Shaping an antibody against the sulfur reduction protein DsrE

Our target is the bacterial sulfur reduction protein DsrE: MREYRVVLHINETERWQVALGNAVNLLKAVGDQAQVICLANGNAVISYENKETVAAMGELAGKGVVFQACRNSMRKMKENNKIAIDEQGLPDFVQVVPAGILALIEHQQAGYAYVKP

We start from this antibody Fv, a pair of heavy and light variable domains: VH: EVQLVESGGGLVQPGGSLRLSCAASGFTSKGRSRHWVRQAPGKGLEWVAYIYIQNDWVSYADSVKGRFTISADTSKNTAYLQMNSLRAEDTAVYYCARKLKPASDTSYSWGMYWGQGTLVTVSS VL: DIQMTQSPSSLSASVGDRVTITCRASQSIIDGLAWYQQKPGKAPKLLIYSGSYLQSGVPSRFSGSRSGTDFTLTISSLQPEDFATYYCQQTFSPPQHTFGQGTKVEIK

Computed backbone of the complex, before any changes:
């Protein structure tokens, strides 16, 4: 049973490095007692098509870190030509949530601490 | 449109080894993972192993750790399960599976698409 | 690891009956649960994903619901082809997407 639950909220591409570092550090500190969700909205969803970032995310997903993408943000970034993929092009470990704000509320109500790196 | 075909099952004595294969065809999938799930006769489904193919990250059920090795060959669209030091309780149908992305855009969590399974019998 | 506790282990029912099967997660999985139907000698078939969404081609008599960590599969009017074993699976936390123990639905 996990005792340290956190949702890391990323809404800018440049904040991913710090967020992933936080996930690594928490896993190092408490091992399988950590349950980590990384939820991206806004510009941060663009990083889901970046090969190097996705490789780092995949390593953490293999250790149980949950990655989520806001559907509304994916659609907006695609419409504005800021991302080439749609939600069908996301890595298979990335979950799509209908609305990022709703998912953040639900996670916190489920006992996840909110952290915006 | 994606087919998963397991092979390599058969009869083996305790302490023996087998290598299972999971070949994908029709595969232009965005999915980069494979799971092995087994079902002992008359029993339920037990997750066995996972590989995230791009990074070769793997995870195993405690019941098989140290005895089973999952791997992949991307040039052949094939995942493998090397099973060593086999025991009678490893007798099962072994299924290969991957995430099935639904047509609906209303969910964030997906189920799995399964191959037909291959039978492994460990018996003296 | 997330444990999935499914109940009942078996039930007997008649054609036309309303059948419910429950699955409880040992911790929050939000809506990350799938339901499968399995007939003897066949691979599992996906019925419900994300707790409540019906997979394409699955009859509308199947439905799923969630209350906290409790999930329910309902068959509103059991048909002859629905006699099978049903499994839940947590699909929230990778990589160990664990299964419930299964529920066998048999002819009364």
């Amino acid at each position: 049973m996990r005792e340290y639950r956190v949702v890391l909220h990323i809404n800018e591409t440049e904040r991913w490095q710090v967020a992933l570092g936080n996930a690594v550090n928490l896993l190092k500190a408490v091992g399988d007692q950590a349950q980590v969700i990384c939820l991206a909205n806004g510009n941060a969803v663009i990083s889901y098509e970046n090969k190097e970032t996705v490789a780092a995310m995949g390593e953490l997903a293999g250790k149980g870190v949950v990655f989520q993408a806001c559907r509304n943000s994916m659609r907006k970034m695609k419409e504005n030509n800021k991302i080439a993929i749609d939600e069908q092009g996301l890595p298979d470990f990335v979950q799509v949530v209908p609305a990022g704000i709703l998912a953040l509320i639900e996670h916190q109500q489920a006992g996840y601490a909110y952290v915006k790196p | 449109e994606v087919q998963l075909v397991e092979s390599g099952g058969g009869l083996v004595q305790p302490g023996g080894s087998l290598r299972l294969s999971c070949a994908a065809s029709g595969f232009t999938s965005k999915g980069r993972s494979r799971h092995w799930v087994r079902q002992a006769p008359g029993k339920g489904l037990e997750w066995v192993a996972y590989i995230y193919i791009q990074n070769d990250w793997v995870s195993y059920a405690d019941s098989v750790k140290g005895r089973f090795t999952i791997s992949a060959d991307t040039s052949k669209n094939t995942a493998y399960l090397q099973m060593n030091s086999l025991r009678a309780e490893d007798t099962a149908v072994y299924y290969c599976a991957r995430k099935l992305k639904p047509a609906s855009d209303t969910s964030y969590s997906w189920g799995m698409y399964w191959g037909q399974g291959t039978l492994v019998t460990v018996s003296s | 690891d997330i444990q999935m506790t499914q109940s009942p282990s078996s039930l007997s029912a008649s054609v036309g009956d309303r059948v419910t099967i429950t699955c409880r997660a040992s911790q929050s999985i939000i809506d990350g649960l799938a339901w499968y139907q399995q007939k003897p000698g066949k691979a599992p078939k996906l019925l419900i994903y994300s707790g409540s969404y019906l997979q394409s081609g699955v009859p509308s008599r199947f439905s799923g619901s969630r209350s906290g960590t409790d999930f329910t599969l309902t068959i509103s009017s059991l048909q002859p082809e629905d006699f099978a074993t049903y499994y839940c699976q947590q699909t929230f936390s990778p990589p160990q997407h664990t299964f419930g123990q299964g529920t066998k639905v048999e002819i009364k």

Antibody residues carry H: or L: for their chain, target residues have no prefix, and numbering runs sequentially along each chain. All the structures and binding outcomes here are computed predictions, not measured results.

The site spans helices, strands and loops. At the start, CDR-H1 hydrogen-bonds to Asp92, CDR-H2 rests against Gly58, Glu59 and Phe93, and CDR-H3 reaches Arg71 and the strand bearing Val96 and Val97. From the light chain, L:Phe92 covers Ile37 and Val66, while L:Ile30 meets His107. Each trial modifies the best design so far, which we call the reference, and is compared with it.

Trial 1 makes H:Tyr108→Thr + L:Pro95→Thr, and it ranks lower. The tyrosine lies against Val96 and Val97 and shares a backbone hydrogen bond with Val96, whereas threonine keeps only the Val96 packing. L:Thr95 gains contact with Gly62, but that probably cannot offset a looser fit along the strand.

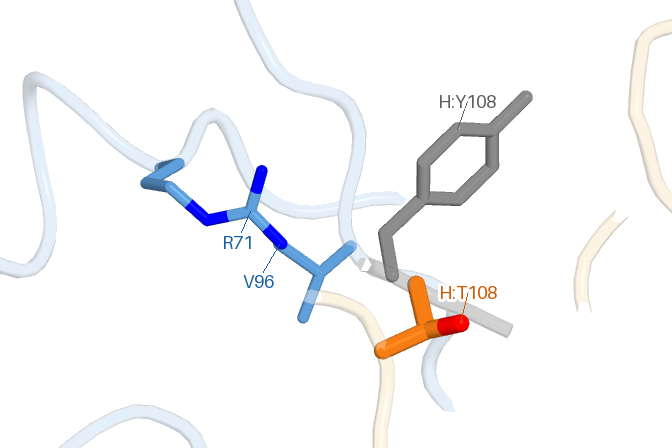
H:Tyr108→Thr near Arg71 and Val96, with the old binder laid onto the new pose, the old side chain gray, the new one orange and target residues blue. Only one of the repeated predictions is pictured each time, with dashes for its possible hydrogen bonds; the text counts only contacts that most of the models share.

Trial 2 combines H:Lys30→Ser + H:Lys101→Ser + H:Tyr108→Asp + L:Ile30→Val. The predicted effect is strongly negative. The antibody cannot be placed reliably, so we have no new contacts to read. Putting a charge where a ring covered Val96 and Val97 is one plausible cost.

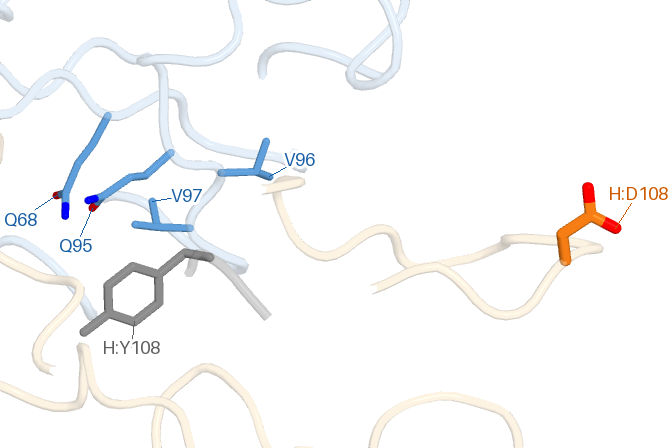
H:Tyr108→Asp, laid onto the earlier design's pose, beside Gln95, Val96 and Val97.

Trial 3, L:Ile30→Val + L:Phe92→Trp, is strongly disfavored by the calculation. Again the binding position is uncertain. Tryptophan may be too bulky for the spot on Ile37 and Val66, or valine too short for His107. The valine appears in both unplaced variants, but never alone.

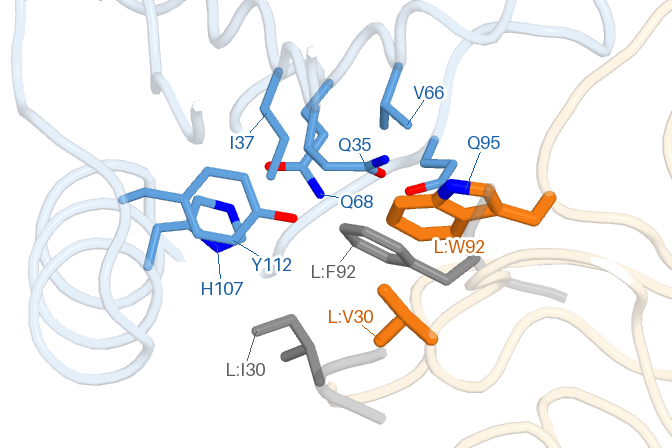
L:Phe92→Trp and L:Ile30→Val with Ile37, Val66, Gln95 and His107.

In trial 4, H:Gly31→Lys + H:Tyr108→Met is predicted to be harmful. Lysine only brushes Asp92, as glycine does. Methionine holds on to Val97 but loses both the packing and the backbone bond at Val96, which suggests that a flexible hydrophobic chain is a poor substitute for this ring.

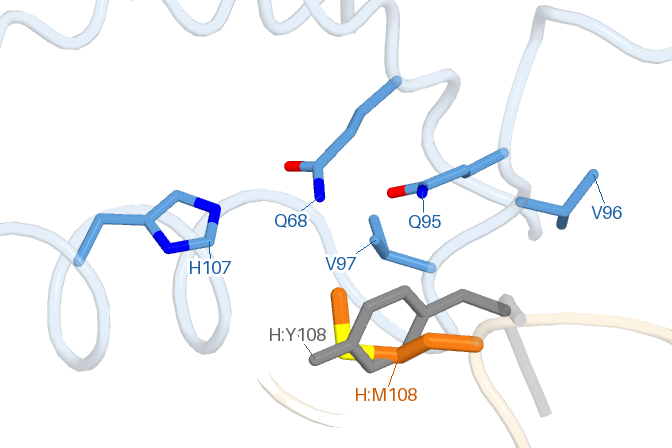
H:Tyr108→Met beside Val96, Val97 and His107.

Trial 5 brings H:Asn55→Tyr + H:Lys101→Arg + H:Thr106→Tyr + L:Gln96→Arg. It ranks higher, and all four changes enter the reference. Where lysine merely grazes Gln88, H:Arg101 lies against it and hydrogen-bonds to the backbone of Glu87, Pro91 and Val94. Arginine's broad tip is well suited to reaching several carbonyls at once. H:Tyr55 trades a hydrogen bond to Ala55 for packing, H:Tyr106 only skims Arg71, and L:Arg96 makes no lasting contact. H:Arg101 offers the clearest chemistry, though we cannot separate the contributions.

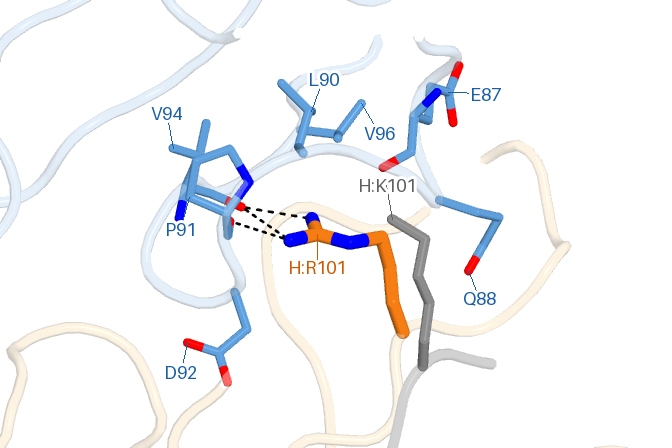
H:Lys101→Arg among Glu87, Gln88, Pro91 and Val94.

Trial 6, H:Tyr52→Phe + H:Asp105→Asn + H:Ser107→Asn + L:Pro94→Val, ranks far lower than this new reference. The proline sits on Ala61 and Gly64, but valine shifts to Phe93. H:Asn105 gives up a salt bridge to Arg75, H:Phe52 keeps Phe93 and adds Pro91, and H:Asn107 stays peripheral. Unchanged residues lose contacts with Ala55, Arg71 and Asp92, so the disturbance seems widespread.

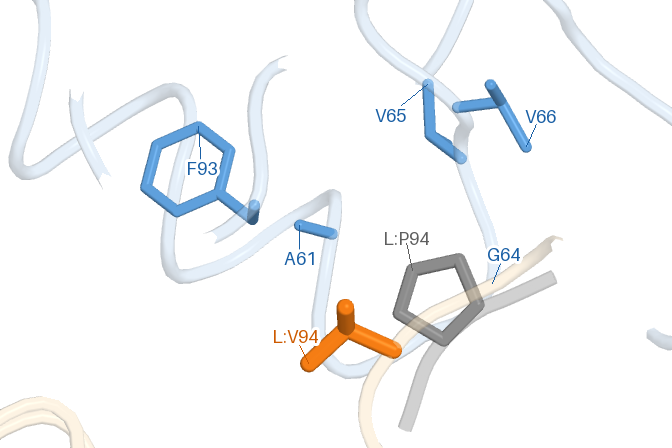
L:Pro94→Val with Ala61, Gly64 and Phe93.

For trial 7 we have H:Trp57→Asn + L:Gln27→Leu + L:Ser93→Pro + L:Pro94→Lys, predicted to be highly deleterious. H:Asn57 bonds to the Gly58 backbone but lacks tryptophan's reach to Ala55. L:Lys94 leaves Ala61 and Gly64 for Gln35 and the backbone of Asp32 and Ala34. L:Leu27 meets Glu3, while L:Pro93 makes only glancing contact. The new hydrogen bonds apparently do not repay the lost packing.

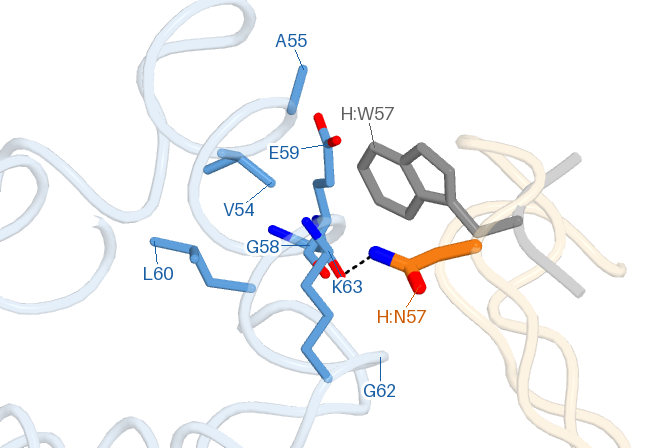
H:Trp57→Asn beside Ala55, Gly58 and Glu59.

Trial 8 is H:Arg32→Leu + H:Arg101→Ile, and the predicted effect is negative. In the reference, H:Arg32 bonds to the backbone of Gln88 and Leu90, in the same stretch that H:Arg101 holds. Hydrocarbon side chains cannot donate such bonds, which likely explains the drop, even though H:Leu32 bonds to Asp92 through its own backbone.

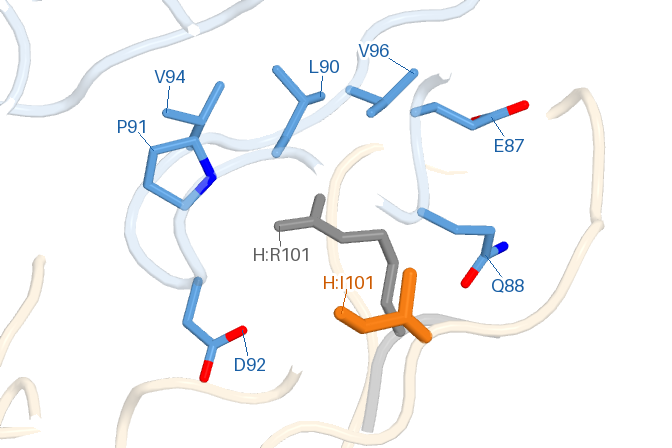
H:Arg101→Ile near Glu87, Gln88 and Asp92.

With H:Arg101→Tyr + H:Asp105→Leu, trial 9 ranks much lower. Tyrosine still leans on Gln88 but makes none of arginine's hydrogen bonds, and leucine cannot pair with Arg75. H:Tyr108 also lets go of Pro98 and Glu106, hinting that much of CDR-H3 is less well seated.

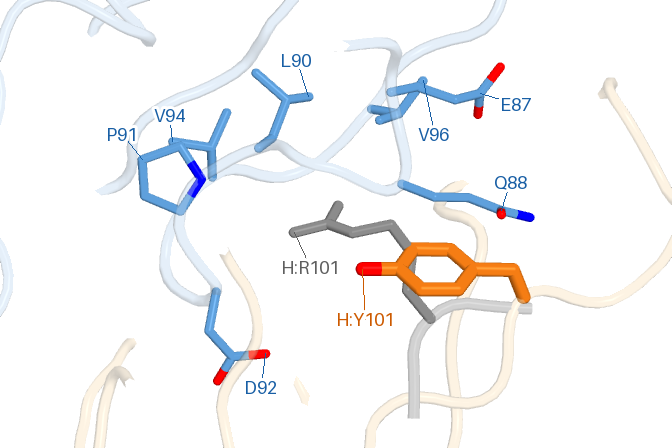
H:Arg101→Tyr with Glu87, Gln88, Pro91 and Val94.

Trial 10, H:Tyr52→His + H:Asp105→Asn, is disfavored by the calculation. The smaller, more polar histidine loses the packing on Phe93. Asparagine keeps its backbone bond to Arg71 but not the Arg75 salt bridge, and neighboring H:Ser104 releases Arg71. Either change could be responsible.

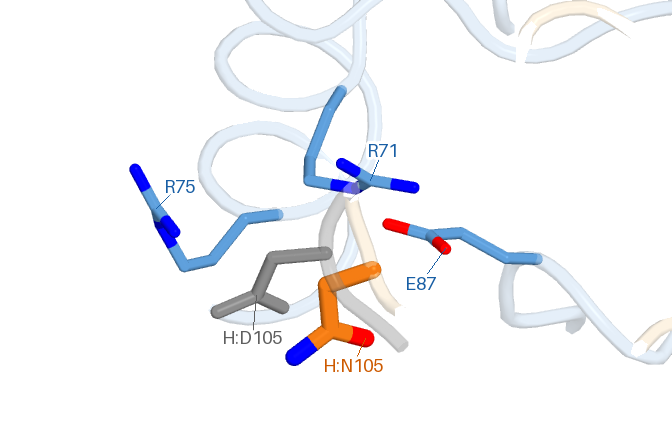
H:Asp105→Asn beside Arg71, Arg75 and Glu87.

Trial 11 makes H:Ser33→Ala + H:Asp105→Glu and is predicted to be neutral. Alanine loses the hydroxyl's bond to Asp92, and glutamate misses Arg75, but both keep their backbone bonds. Meanwhile H:Arg32 gains a salt bridge to Asp92, and H:Tyr52 bonds to that residue's backbone. Perhaps these gains compensate, or the lost contacts matter little.

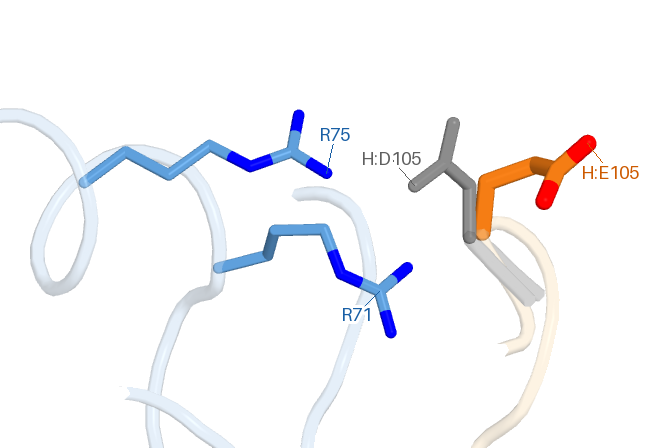
H:Asp105→Glu with Arg71 and Arg75.

In trial 12, H:Tyr52→Met + H:Arg101→Met has a negative predicted effect. H:Met52 still reaches Phe93, but H:Met101 only grazes Gln88 and makes no hydrogen bonds. H:Trp57 also slides from Ala55 and Glu59 toward Gly62. Length alone does not seem to replace arginine's polar tip.

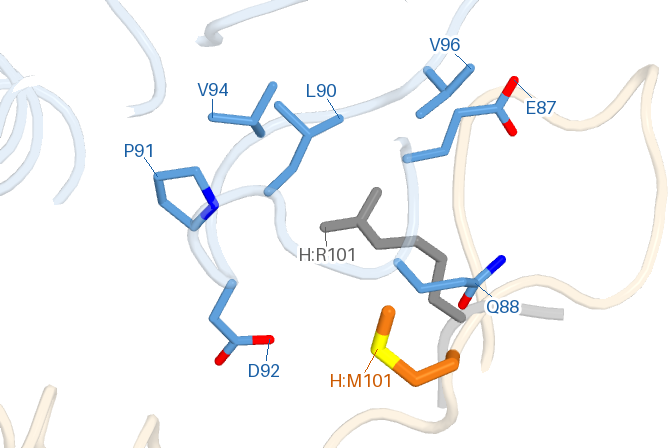
H:Arg101→Met among Glu87, Gln88, Pro91 and Val94.

Trial 13, H:Asp105→Gly + H:Ser109→Gly, is predicted to be beneficial, and it becomes the reference. H:Gly105 keeps the backbone bond to Arg71 without the Arg75 salt bridge, so that bridge looks dispensable. H:Gly109 just brushes Gln95, where serine has no steady contact. Between them, H:Ser107 gains a backbone-to-backbone bond with Val96, although H:Tyr108 leaves Pro98. Glycine's freedom may let the loop settle against the strand, but neither change is tested alone.

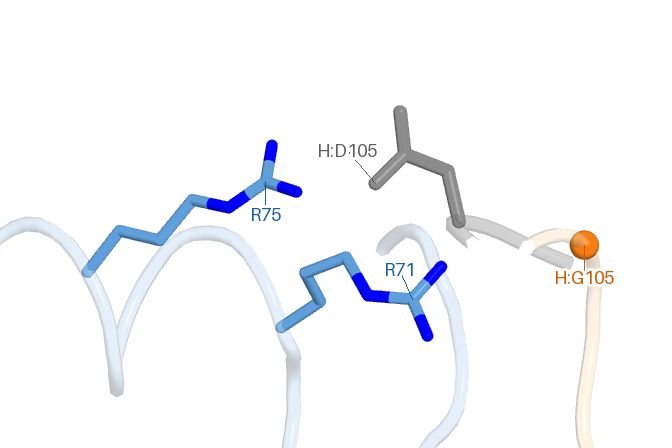
H:Asp105→Gly beside Arg71 and Arg75.

Trial 14 introduces H:Trp57→Val + L:Ile30→Leu and ranks lower. Tryptophan spans Ala55, Gly58 and Glu59, while valine covers only Gly58. Leucine, branched differently from isoleucine, nearly loses His107. Bonds from CDR-H1 to Leu90 and Asp92 disappear too, so reduced packing may unsettle the wider interface.

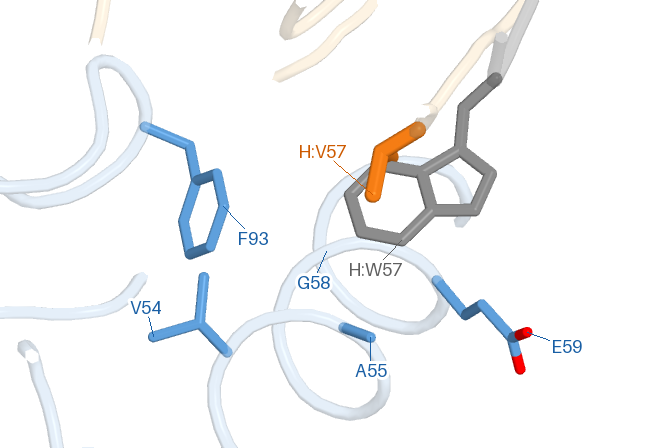
H:Trp57→Val near Ala55, Gly58 and Glu59.

Trial 15 joins H:Tyr52→Phe + H:Gly105→Ser + H:Tyr108→Asn + L:Gln27→Asn, a set predicted to be harmful. In this reference H:Tyr108 touches Val97 and His107 and hydrogen-bonds to Glu106, and asparagine retains only Val97. H:Phe52 moves from Phe93 to Pro91, H:Ser105 keeps Arg71, and L:Asn27 gains a bond to Glu3. Losing H:Tyr108 is a likely cost, consistent with its earlier replacements.

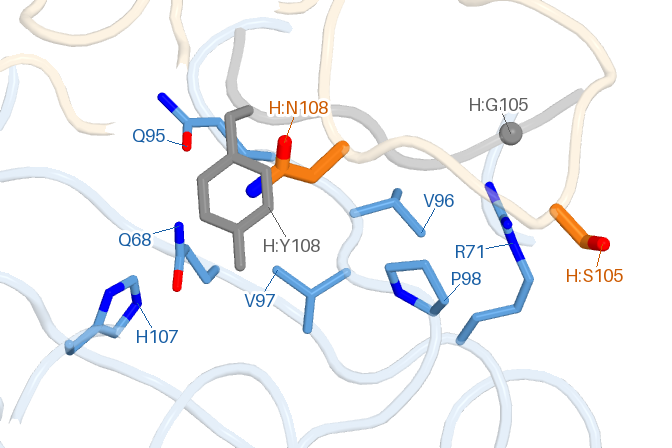
H:Tyr108→Asn and H:Gly105→Ser with Arg71, Val96, Val97 and His107.

For trial 16, H:Gly31→Asp + H:Tyr52→Met, the predicted effect is negative. Glycine's backbone bond to Asp92 gives way to a close approach between negative charges, and H:Arg32 loses its hold on Gln88, Leu90 and Asp92. Repulsion is a reasonable explanation, though methionine, which keeps Phe93, may also contribute.

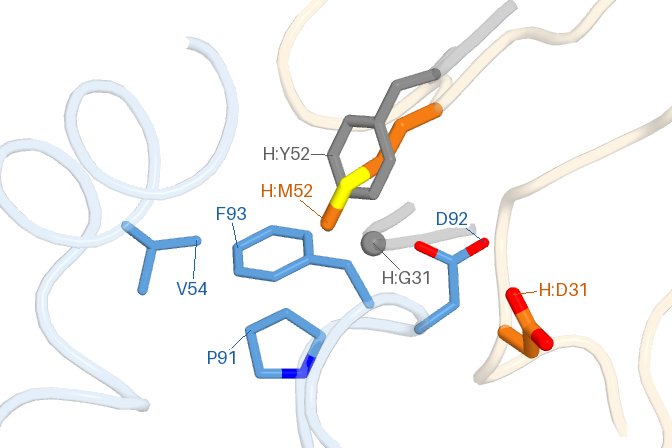
H:Tyr52→Met and H:Gly31→Asp beside Val54, Pro91, Asp92 and Phe93.

Trial 17, H:Gly31→Pro + L:Ser93→Leu, is predicted to be harmless, ranking about level, and the reference stays. Proline has no backbone NH and loses the bond to Asp92, while leucine loses serine's bond to the Gly64 backbone. The contacts do not explain this tolerance, unless those bonds contribute little.

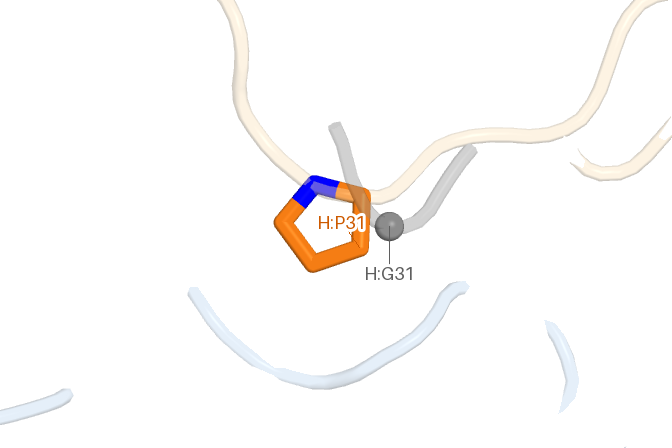
H:Gly31→Pro, with no target residue close enough to be drawn.

The best design overall is therefore the one from trial 13: VH: EVQLVESGGGLVQPGGSLRLSCAASGFTSKGRSRHWVRQAPGKGLEWVAYIYIQYDWVSYADSVKGRFTISADTSKNTAYLQMNSLRAEDTAVYYCARKLRPASGYSYGWGMYWGQGTLVTVSS VL: DIQMTQSPSSLSASVGDRVTITCRASQSIIDGLAWYQQKPGKAPKLLIYSGSYLQSGVPSRFSGSRSGTDFTLTISSLQPEDFATYYCQQTFSPPRHTFGQGTKVEIK

It carries H:Asn55→Tyr + H:Lys101→Arg + H:Asp105→Gly + H:Thr106→Tyr + H:Ser109→Gly + L:Gln96→Arg. It ranks far higher than the start, and its interface is predicted with moderate confidence.

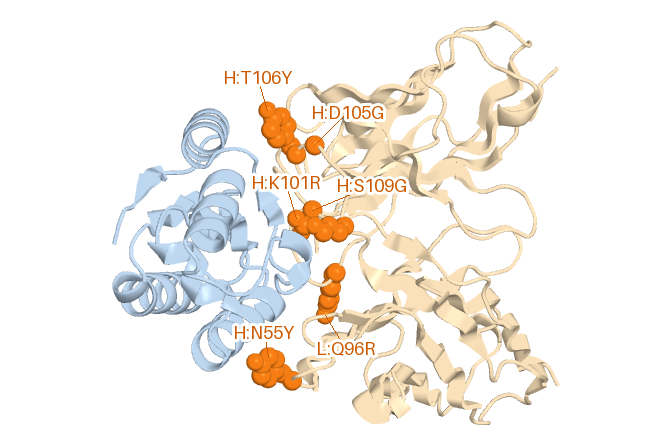
The whole final complex, with the target pale blue, the antibody pale orange and side chains that differ from the start as orange spheres.

So what does DsrE want from a binder? Because the changes come in groups, our answer is an inference. The predictions favor hydrogen-bond donors facing the backbone from Glu87 to Val94, especially H:Arg101 and H:Arg32, with H:Ser33 and H:Lys99 engaging Asp92. They also favor aromatic side chains: H:Tyr108 at Val97, Glu106 and His107, H:Trp57 and H:Tyr55 along the helix around Ala55, and H:Tyr52 on Phe93. The pair H:Gly105 and H:Gly109 appears to suit a loop that meets Arg71 and Val96 through its backbone. On the light chain, the preference is to keep the hydrophobic shapes of L:Ile30 on His107, L:Phe92 on Ile37 and Val66, and L:Pro94 by Ala61 and Gly64.

The predictions argue against placing an acid next to Asp92, replacing the interface arginines with hydrophobic residues, or giving up the rings of H:Trp57 and H:Tyr108. A salt bridge to Arg75 appears optional, and the calculation seems to care more about holding the target's backbone and covering the surface beside it.